Antibody recognition of a DUF7053 domain-containing protein

A surface made largely of loops poses a double problem: a binder must cover its nonpolar side chains while satisfying the backbone groups and charges among them. Here an antibody Fv faced such a site on a DUF7053 domain-containing protein from Hypocreomycetidae. All structures and outcomes below were computed, not measured.

Target sequence: MSMFNTTAELQHKTPIPAGIPPSRGIELLRNHEFFIQCDPHMIKYELTATSSPEPTIPEERQQVATAPPKCYHVTDKVHALPAGLWDSDIKSTYEFIDIEKGVFVRIRSPMSTTMETIWQIQEAEDGSYELVEDIVIKCSRLLVGVVKNTCEAGWQGIHEKMVAKLQEA

Starting Fv: VH: EVQLQQSGAELVKPGASVKLSCTASGFTDNDYEEHWVKQRPEQGLEWIGRIYLEDGTIKYDPKFQGKATITADTSSNTAYLQLSSLTSEDTAVYYCARYADDIYWGQGTTLTVSS VL: DIVLTQSQKFMSTSVGDRVSVTCKASQNVNSFLAWYQQKPGQSPKALIYSTSIRASGVPDRFTGSGSGTDFTLTISNVQSEDLAEYFCQQLYGTPATFGGGTKLEIK

Here is the predicted structure of the unmutated complex.
């Protein structure tokens, strides 16, 4: 199954308002439960035993883990599966690995779908800071268009929630 | 090589039940969906339902609830469609299809309901 | 139920032509739209997933397009082996309904 997977890559950036230290952004991204709650389709989640073998960041992503992984089972209502998958509950495993400037997350979903995302706080050329997410999707050919479209439809709302949280006193 | 092999043609009387089978080969896991589709010449293609093989969850078109029962035996790589209380409206070709890295169709099973 | 309408039941064309088969959904299906080819006496064969992604082994002359409720399968440089019926299917909702089909004849 996985040997026939298709890969898609996406990147999204959102400016962080002036006056918010990048360390607050990094701490927020490492708050795994807040991260999960940013998904508008999330129904419930629970901390689980770390996957076996222990999750690692793919070498090509050039990131170094700063803490042991943490894993969650997350239930969503997401139209990312084909063929009459609708508002059915989708159960996924989230594998979080903290990194220097944020977090790496791998989401494993039904039909051998994975999303591997690096979330970072980065300094832009003008000296301001940005929230950057770099996404690698691996899934079946029949899903890849739908998964990409779902990510493109939802990313701004997720980034807005994160920035709003950073702006709280 | 991926292949879906369906059971042979059936000739049955009204009021009876029938159980159609679909045996898969060339798949290495159960992380995909198996679907059933009815085809009649003047009615086109009608989706009956599907089972997600990993966890066994099933969805039906409401008009087939009570008519159709979808089951699977993952140890034999076989899915089943049972049709009950047969009438002439059930005369059709029935297809299984697997939604995996691509969509794979079986060859179809012809069901004839006749008194 | 989400209704898919293929307004042209029959189409006739010639080898080398370009033909477009249309499918209109009764509501937005968020690109969950597939196309199938069924040749006489055969099972359906997937052509296009997710509006525009070709299935494995499908020639480049088959392309899918559209958005929202309006979808099109385009066959460029039609070949004699393209004699078939073409169906759309939406995979957004339950039931995962099909269009009524479009029979393509080649002269």
């Amino acid at each position: 199954m996985s040997m026939f997977n298709t890969t898609a890559e996406l990147q999204h950036k959102t400016p962080i308002p002036a006056g918010i230290p990048p360390s607050r952004g990094i701490e927020l991204l490492r708050n795994h439960e807040f991260f999960i709650q940013c998904d508008p389709h999330m129904i419930k989640y629970e901390l689980t035993a770390t996957s076996s073998p222990e999750p690692t960041i793919p070498e090509e992503r050039q990131q170094v883990a700063t803490a042991p992984p943490k894993c969650y089972h997350v239930t969503d209502k997401v139209h990312a599966l084909p063929a009459g998958l609708w508002d059915s509950d989708i159960k996924s495993t989230y594998e979080f690995i903290d990194i220097e400037k944020g977090v790496f997350v791998r989401i494993r979903s039904p039909m051998s779908t994975t999303m591997e995302t690096i979330w970072q706080i980065q300094e832009a050329e003008d000296g301001s800071y940005e929230l950057v997410e770099d996404i690698v999707i691996k899934c079946s050919r029949l899903l890849v268009g739908v998964v990409k479209n779902t990510c493109e439809a939802g990313w701004q709302g997720i980034h807005e929630k994160m920035v709003a949280k950073l702006q709280e006193a | 090589e991926v292949q879906l092999q369906q059971s042979g043609a059936e000739l049955v009387k009204p009021g009876a039940s029938v159980k159609l089978s679909c045996t898969a080969s060339g798949f290495t896991d159960n992380d995909y969906e198996e679907h059933w589709v009815k085809q009649r010449p003047e009615q086109g293609l009608e989706w009956i339902g599907r089972i997600y093989l990993e966890d066994g969850t099933i969805k039906y078109d409401p008009k087939f609830q009570g008519k159709a029962t979808i089951t699977a035996d993952t140890s034999s790589n076989t899915a089943y469609l049972q049709l009950s209380s047969l009438t002439s409206e059930d005369t059709a070709v029935y297809y299984c299809a697997r939604y995996a890295d691509d969509i794979y169709w079986g060859q179809g099973t012809t069901l004839t309901v006749s008194s | 139920d989400i209704v898919l309408t293929q307004s042209q039941k029959f189409m006739s064309t010639s080898v080398g032509d370009r033909v477009s088969v249309t499918c209109k959904a009764s509501q937005n299906v968020n690109s969950f739209l597939a196309w199938y080819q069924q040749k006489p006496g055969q099972s359906p064969k997937a052509l296009i997933y997710s509006t525009s992604i070709r299935a494995s082994g499908v020639p480049d002359r088959f392309t899918g397009s559209g958005s929202g409720t309006d979808f099109t399968l385009t066959i460029s440089n039609v070949q004699s082996e393209d004699l078939a019926e073409y169906f759309c299917q939406q995979l957004y909702g339950t039931p995962a309904t099909f269009g009524g089909g479009t029979k393509l004849e080649i002269k």

Binder residues are marked VH or VL, and unmarked residues belong to the target. Numbering runs sequentially along each chain and follows no antibody scheme.

The first variant carried VH Y99W in CDR-H3, where the tyrosine had rested against L142. With this mutation in the sequence, predicted affinity was higher, and it was kept. The tryptophan retained L142 and also reached P82 and A83, suggesting that its larger ring bridged the two target loops. New hydrogen bonds formed elsewhere to S140 and A83, although VH Y52 left P110.

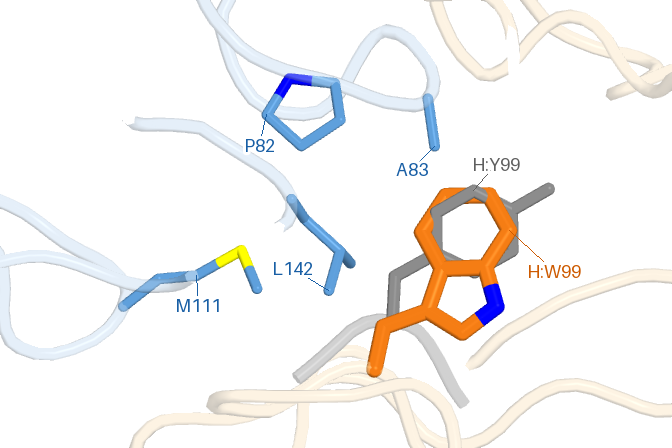
VH Y99W near P82, A83, M111 and L142, with the old side chain gray, the new one orange and target residues blue. In every panel, a dashed line is a polar contact in that particular model; a bond that most other predictions lack is treated as absent in the text.

VL S50Y replaced a CDR-L2 serine that had hydrogen-bonded to the L142 backbone. The variant was expected to bind much as before and was not adopted. The tyrosine covered G145 and V146 and hydrogen-bonded to N149, but the serine's bond disappeared, as did the contact of VL I53 with V144. Gains and losses plausibly cancelled.

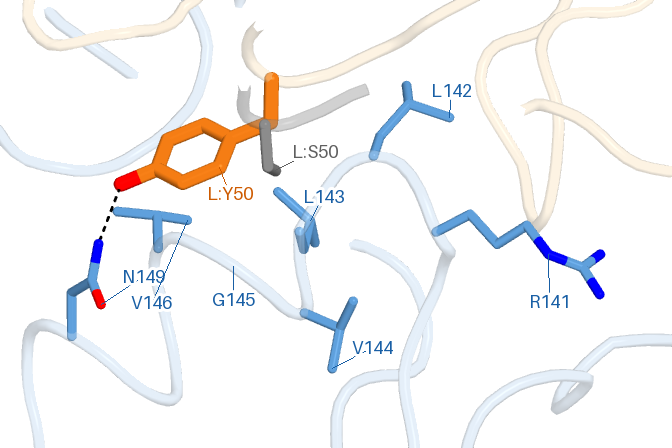
VL S50Y beside L142, V144, G145, V146 and N149.

The next variant combined VH D31F, VH Y52F and VL T94Q. The CDR-H1 aspartate had touched P110 and hydrogen-bonded to M111 and S112, the CDR-H2 tyrosine had met L85, and the CDR-L3 threonine A83. Compared with the best design so far, predicted binding was far weaker, and the set was dropped. No reliable complex emerged. Phenylalanine could not have supplied the aspartate's hydrogen bonds, which offered one possible cause.

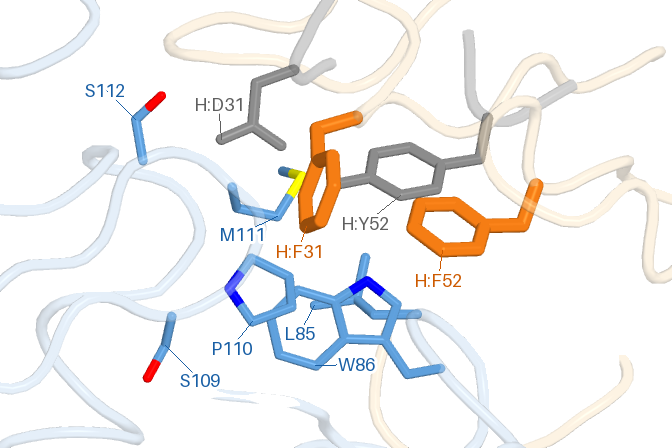
VH D31F and VH Y52F with L85, W86, P110, M111 and S112.

Another case brought together VH D102W, VL F32L and VL S56Y. The CDR-H3 aspartate had formed a salt bridge with R141, which the CDR-L2 serine only grazed, and the CDR-L1 phenylalanine had lain among A80, L81, P82, L143 and V146. The combination hurt modelled binding and was discarded. VH W102 met L142 instead of pairing with R141, VL L32 kept only P82 and V146, and VL Y56 remained peripheral. VH W99 lost L142, and VH D101 its bonds to S140 and R141. A disturbed CDR-H3 or thinner packing could have been responsible.

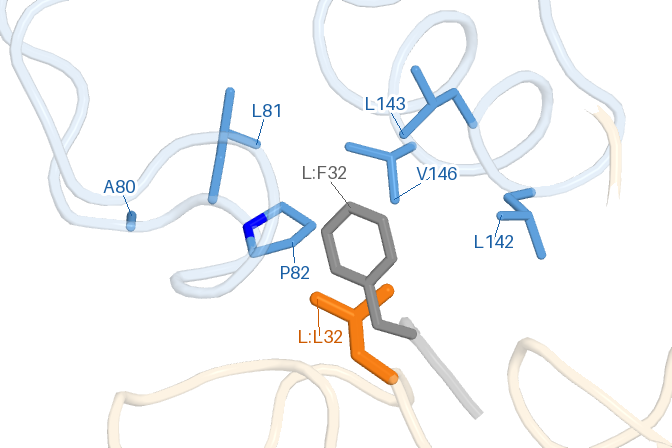
VL F32L among A80, L81, P82, L143 and V146.

VH D101E was then tried with VL S50Y and VL G93E. The CDR-H3 aspartate had touched F4 and bonded through its backbone to S140 and R141. The serine had bonded to L142, and the CDR-L3 glycine had skirted A83 and G84. This variant was predicted to outperform the best design so far, and all three mutations were carried forward. VH E101 kept the backbone bonds and added hydrogen bonds to N5 and T6 and a salt bridge with R141. VL Y50 again met G145, V146 and N149, while VL E93 made little contact. The longer reach of VH E101 was a plausible explanation, though it was not tested alone.

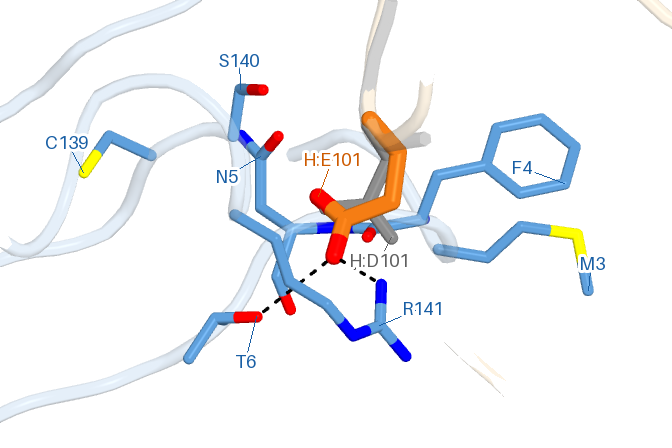
VH D101E with F4, N5, T6, S140 and R141.

The reversal VH E101D came with VL A55D and VL L91F. The glutamate had engaged F4, N5, T6, S140 and R141, the CDR-L2 alanine had brushed R141, and the CDR-L3 leucine had shared a backbone hydrogen bond with A83. The mutations greatly weakened predicted binding and were rejected. VH D101 touched M3 and R141 but lacked the salt bridge and the bonds to N5, T6 and S140. VL F91 met P82 and W86, and VL D55 stayed marginal. The shorter acid may have contributed, but so may either companion.

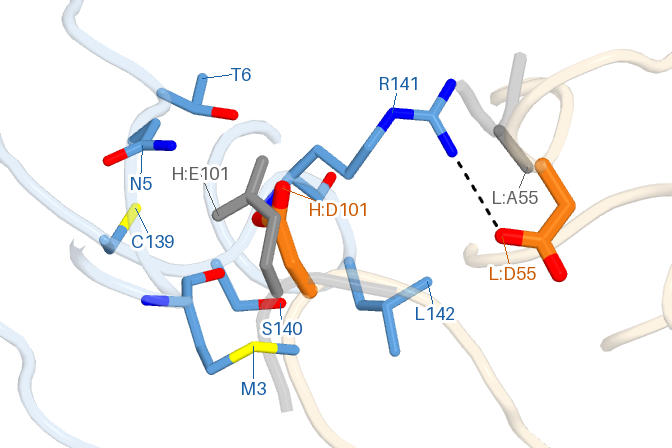
VH E101D and VL A55D near M3, N5, T6, S140 and R141.

VH E33L, VH K59Y and VL A55Y replaced a CDR-H1 glutamate lying against L85, a CDR-H2 lysine paired with D87, and the alanine near R141. With these mutations the Fv was expected to bind far less avidly, and none was retained. It could not be placed on the target with confidence, so the loss of the lysine's salt bridge remained only a candidate explanation.

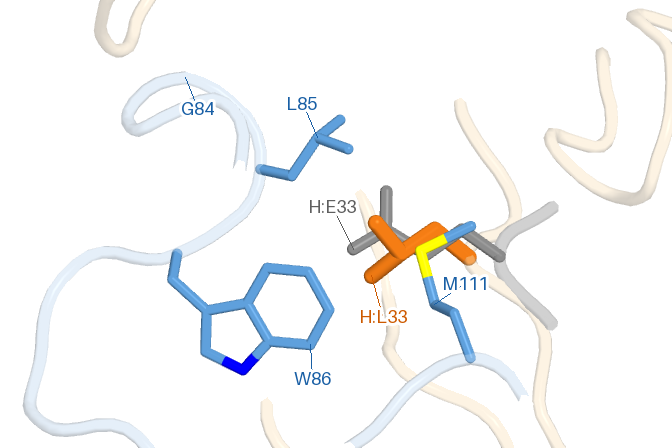
VH E33L beside G84, L85, W86 and M111.

VL Y49W changed a framework tyrosine that had leaned on R141 and L142. Relative to the best design so far, computed binding was far weaker, and the tyrosine stayed. No dependable binding geometry was found. Since the mutation stood alone, the position probably either lacked room for an indole or needed the tyrosine's hydroxyl.

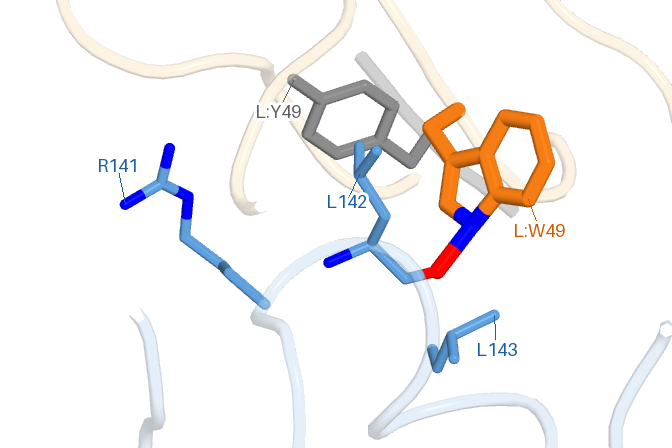
VL Y49W next to R141, L142 and L143.

A further case paired VH E33D with VL Y50S, shortening the glutamate against L85 and removing the ring that met G145, V146 and N149. The pair hurt predicted binding and was set aside. VH D33 scarcely reached L85 or M111, the serine regained its bond to L142, and VL Y92 lost its packing against H79. Because serine and tyrosine had earlier been about equivalent at VL 50, the shortened VH 33 was the likelier cause, although the surrounding sequence had since changed.

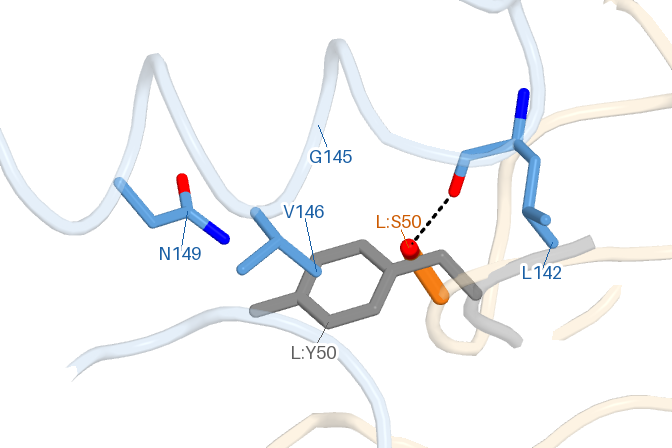
VL Y50S with L142, G145, V146 and N149.

VH E33Q was combined with VL Y92D and VL T94H in CDR-L3. The glutamate had contacted L85, the tyrosine had packed against and hydrogen-bonded to H79, and the threonine had lightly touched A83, G84 and D87. The variant performed better in prediction than the best design so far and replaced it. VH Q33 hydrogen-bonded to the L85 backbone and touched M111. VL D92 gave up H79 for backbone bonds with A83 and G84, VL H94 bonded to the G84 backbone, and VH R50 gained a salt bridge with D87. Together the mutations appeared to satisfy this loop's polar groups more fully.

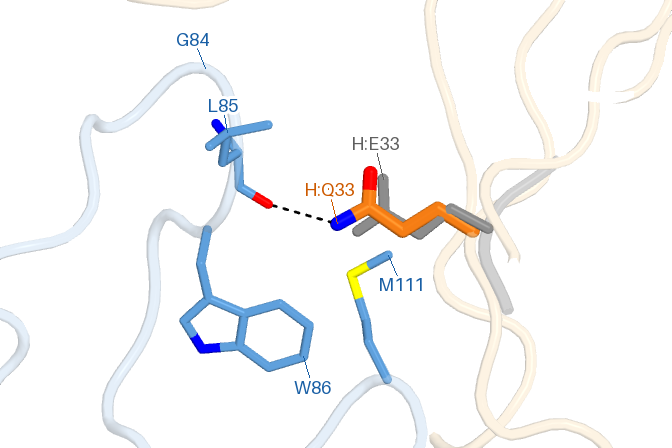
VH E33Q beside G84, L85, W86 and M111.

VL L91S put a small polar residue in place of the leucine, which by now lay against L85. It sharply weakened modelled binding and was not kept. The serine made only glancing contact with P82 and A83, and VL F32 shifted from L85 to L81. The likely cost was the loss of nonpolar cover over L85.

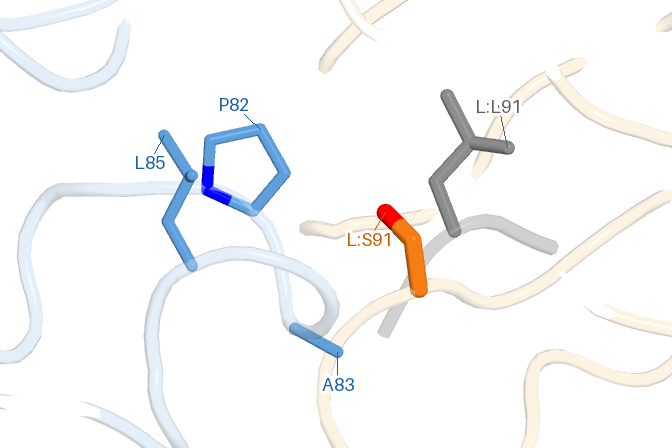
VL L91S near P82, A83 and L85.

VH A100Y and VL A96L enlarged two alanines. The first, in CDR-H3, had bonded through its backbone to S140, and the second, in CDR-L3, had made no persistent contact. Once both mutations were present, predicted affinity was higher, and they were carried forward. The tyrosine preserved the backbone bond and reached F4, the leucine met G84, and VH T28 gained M3. Either or both may have filled unused space at the interface.

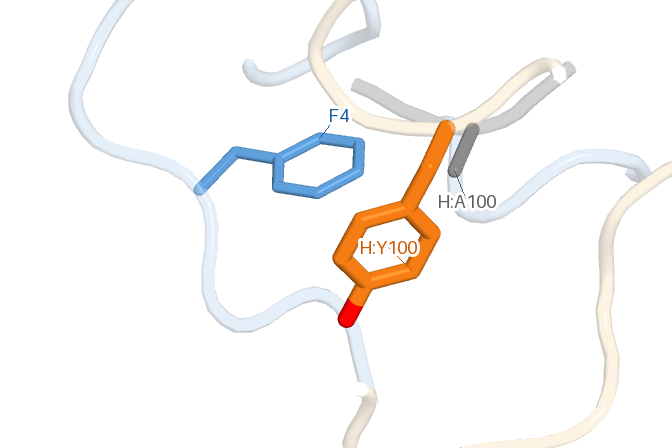
VH A100Y next to F4.

VH D102K reversed the charge of the CDR-H3 aspartate, which at this stage only skimmed S140 and R141. The Fv was expected to bind much less tightly, so the aspartate remained. The lysine grazed S140, VH T28 lost M3, and VH K59 gained packing against D87. These small shifts did not explain so large an effect, though repulsion from R141 might have.

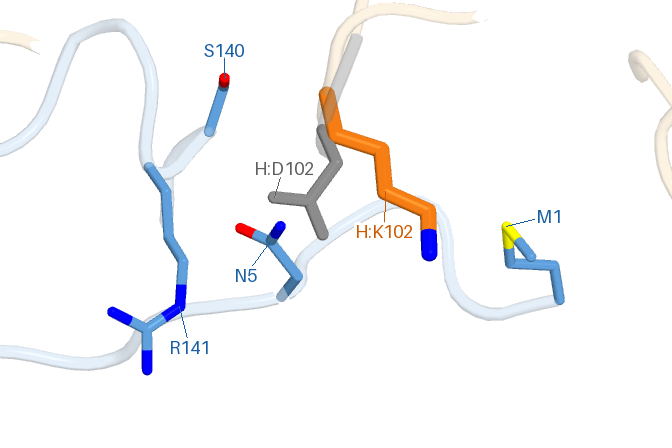
VH D102K with M1, N5, S140 and R141.

VL F32L returned alongside VL S56Q. The phenylalanine had covered P82, L85 and V146, and the serine had lain at the edge of R141. Against the best design so far, predicted binding was about equivalent, and the variant was not adopted. The leucine lost V146, while the glutamine hydrogen-bonded to R141. Elsewhere VH D102 regained its salt bridge, and bonds to N149 and A83 disappeared. The exchanges seemed to balance, hinting that VL F32L had not been the main liability in its earlier combination.

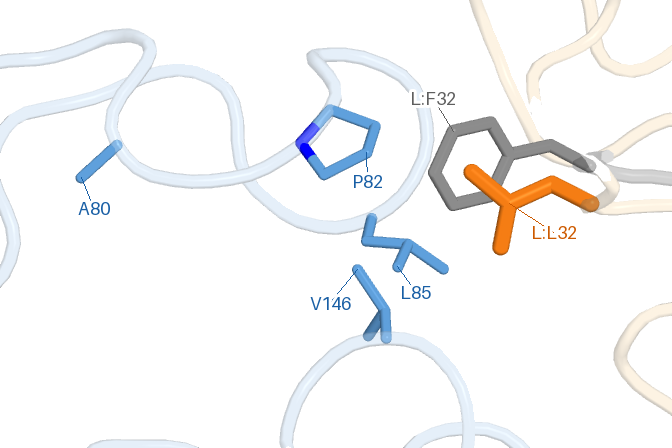
VL F32L among A80, P82, L85 and V146.

The best design overall carried VH E33Q, Y99W, A100Y and D101E, together with VL S50Y, Y92D, G93E, T94H and A96L. It was predicted to bind far better than the starting Fv, and its interface was modelled with confidence.

Final Fv: VH: EVQLQQSGAELVKPGASVKLSCTASGFTDNDYQEHWVKQRPEQGLEWIGRIYLEDGTIKYDPKFQGKATITADTSSNTAYLQLSSLTSEDTAVYYCARWYEDIYWGQGTTLTVSS VL: DIVLTQSQKFMSTSVGDRVSVTCKASQNVNSFLAWYQQKPGQSPKALIYYTSIRASGVPDRFTGSGSGTDFTLTISNVQSEDLAEYFCQQLDEHPLTFGGGTKLEIK

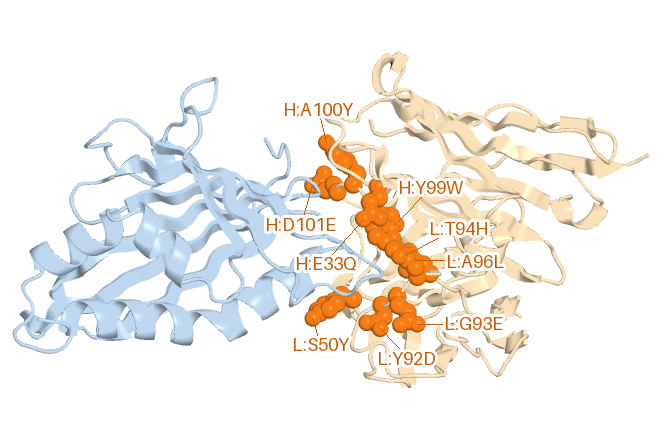
The whole final complex, with the target pale blue, the binder pale orange and side chains that differ from the start as orange spheres.

The predictions favored a binder that covered L85, M111 and L142 with large nonpolar side chains. The clearest evidence, from single mutations, supported tryptophan over tyrosine at VH 99, leucine over serine at VL 91, and tyrosine over tryptophan at VL 49. Near R141 they favored acidic residues, namely aspartate at VH 102 and probably glutamate at VH 101. Support from combined mutations extended to VH D31 and VH Q33 as partners for target backbone groups, VH K59 opposite D87, VH Y100 against F4, and VL D92, H94 and L96 along the loop around G84. VL 32 and VL 50 appeared more tolerant. The changes to avoid were a positive charge at VH 102, a small polar residue at VL 91, a larger ring at VL 49 and, less certainly, hydrophobic replacements for the polar contacts of CDR-H1 and CDR-H2.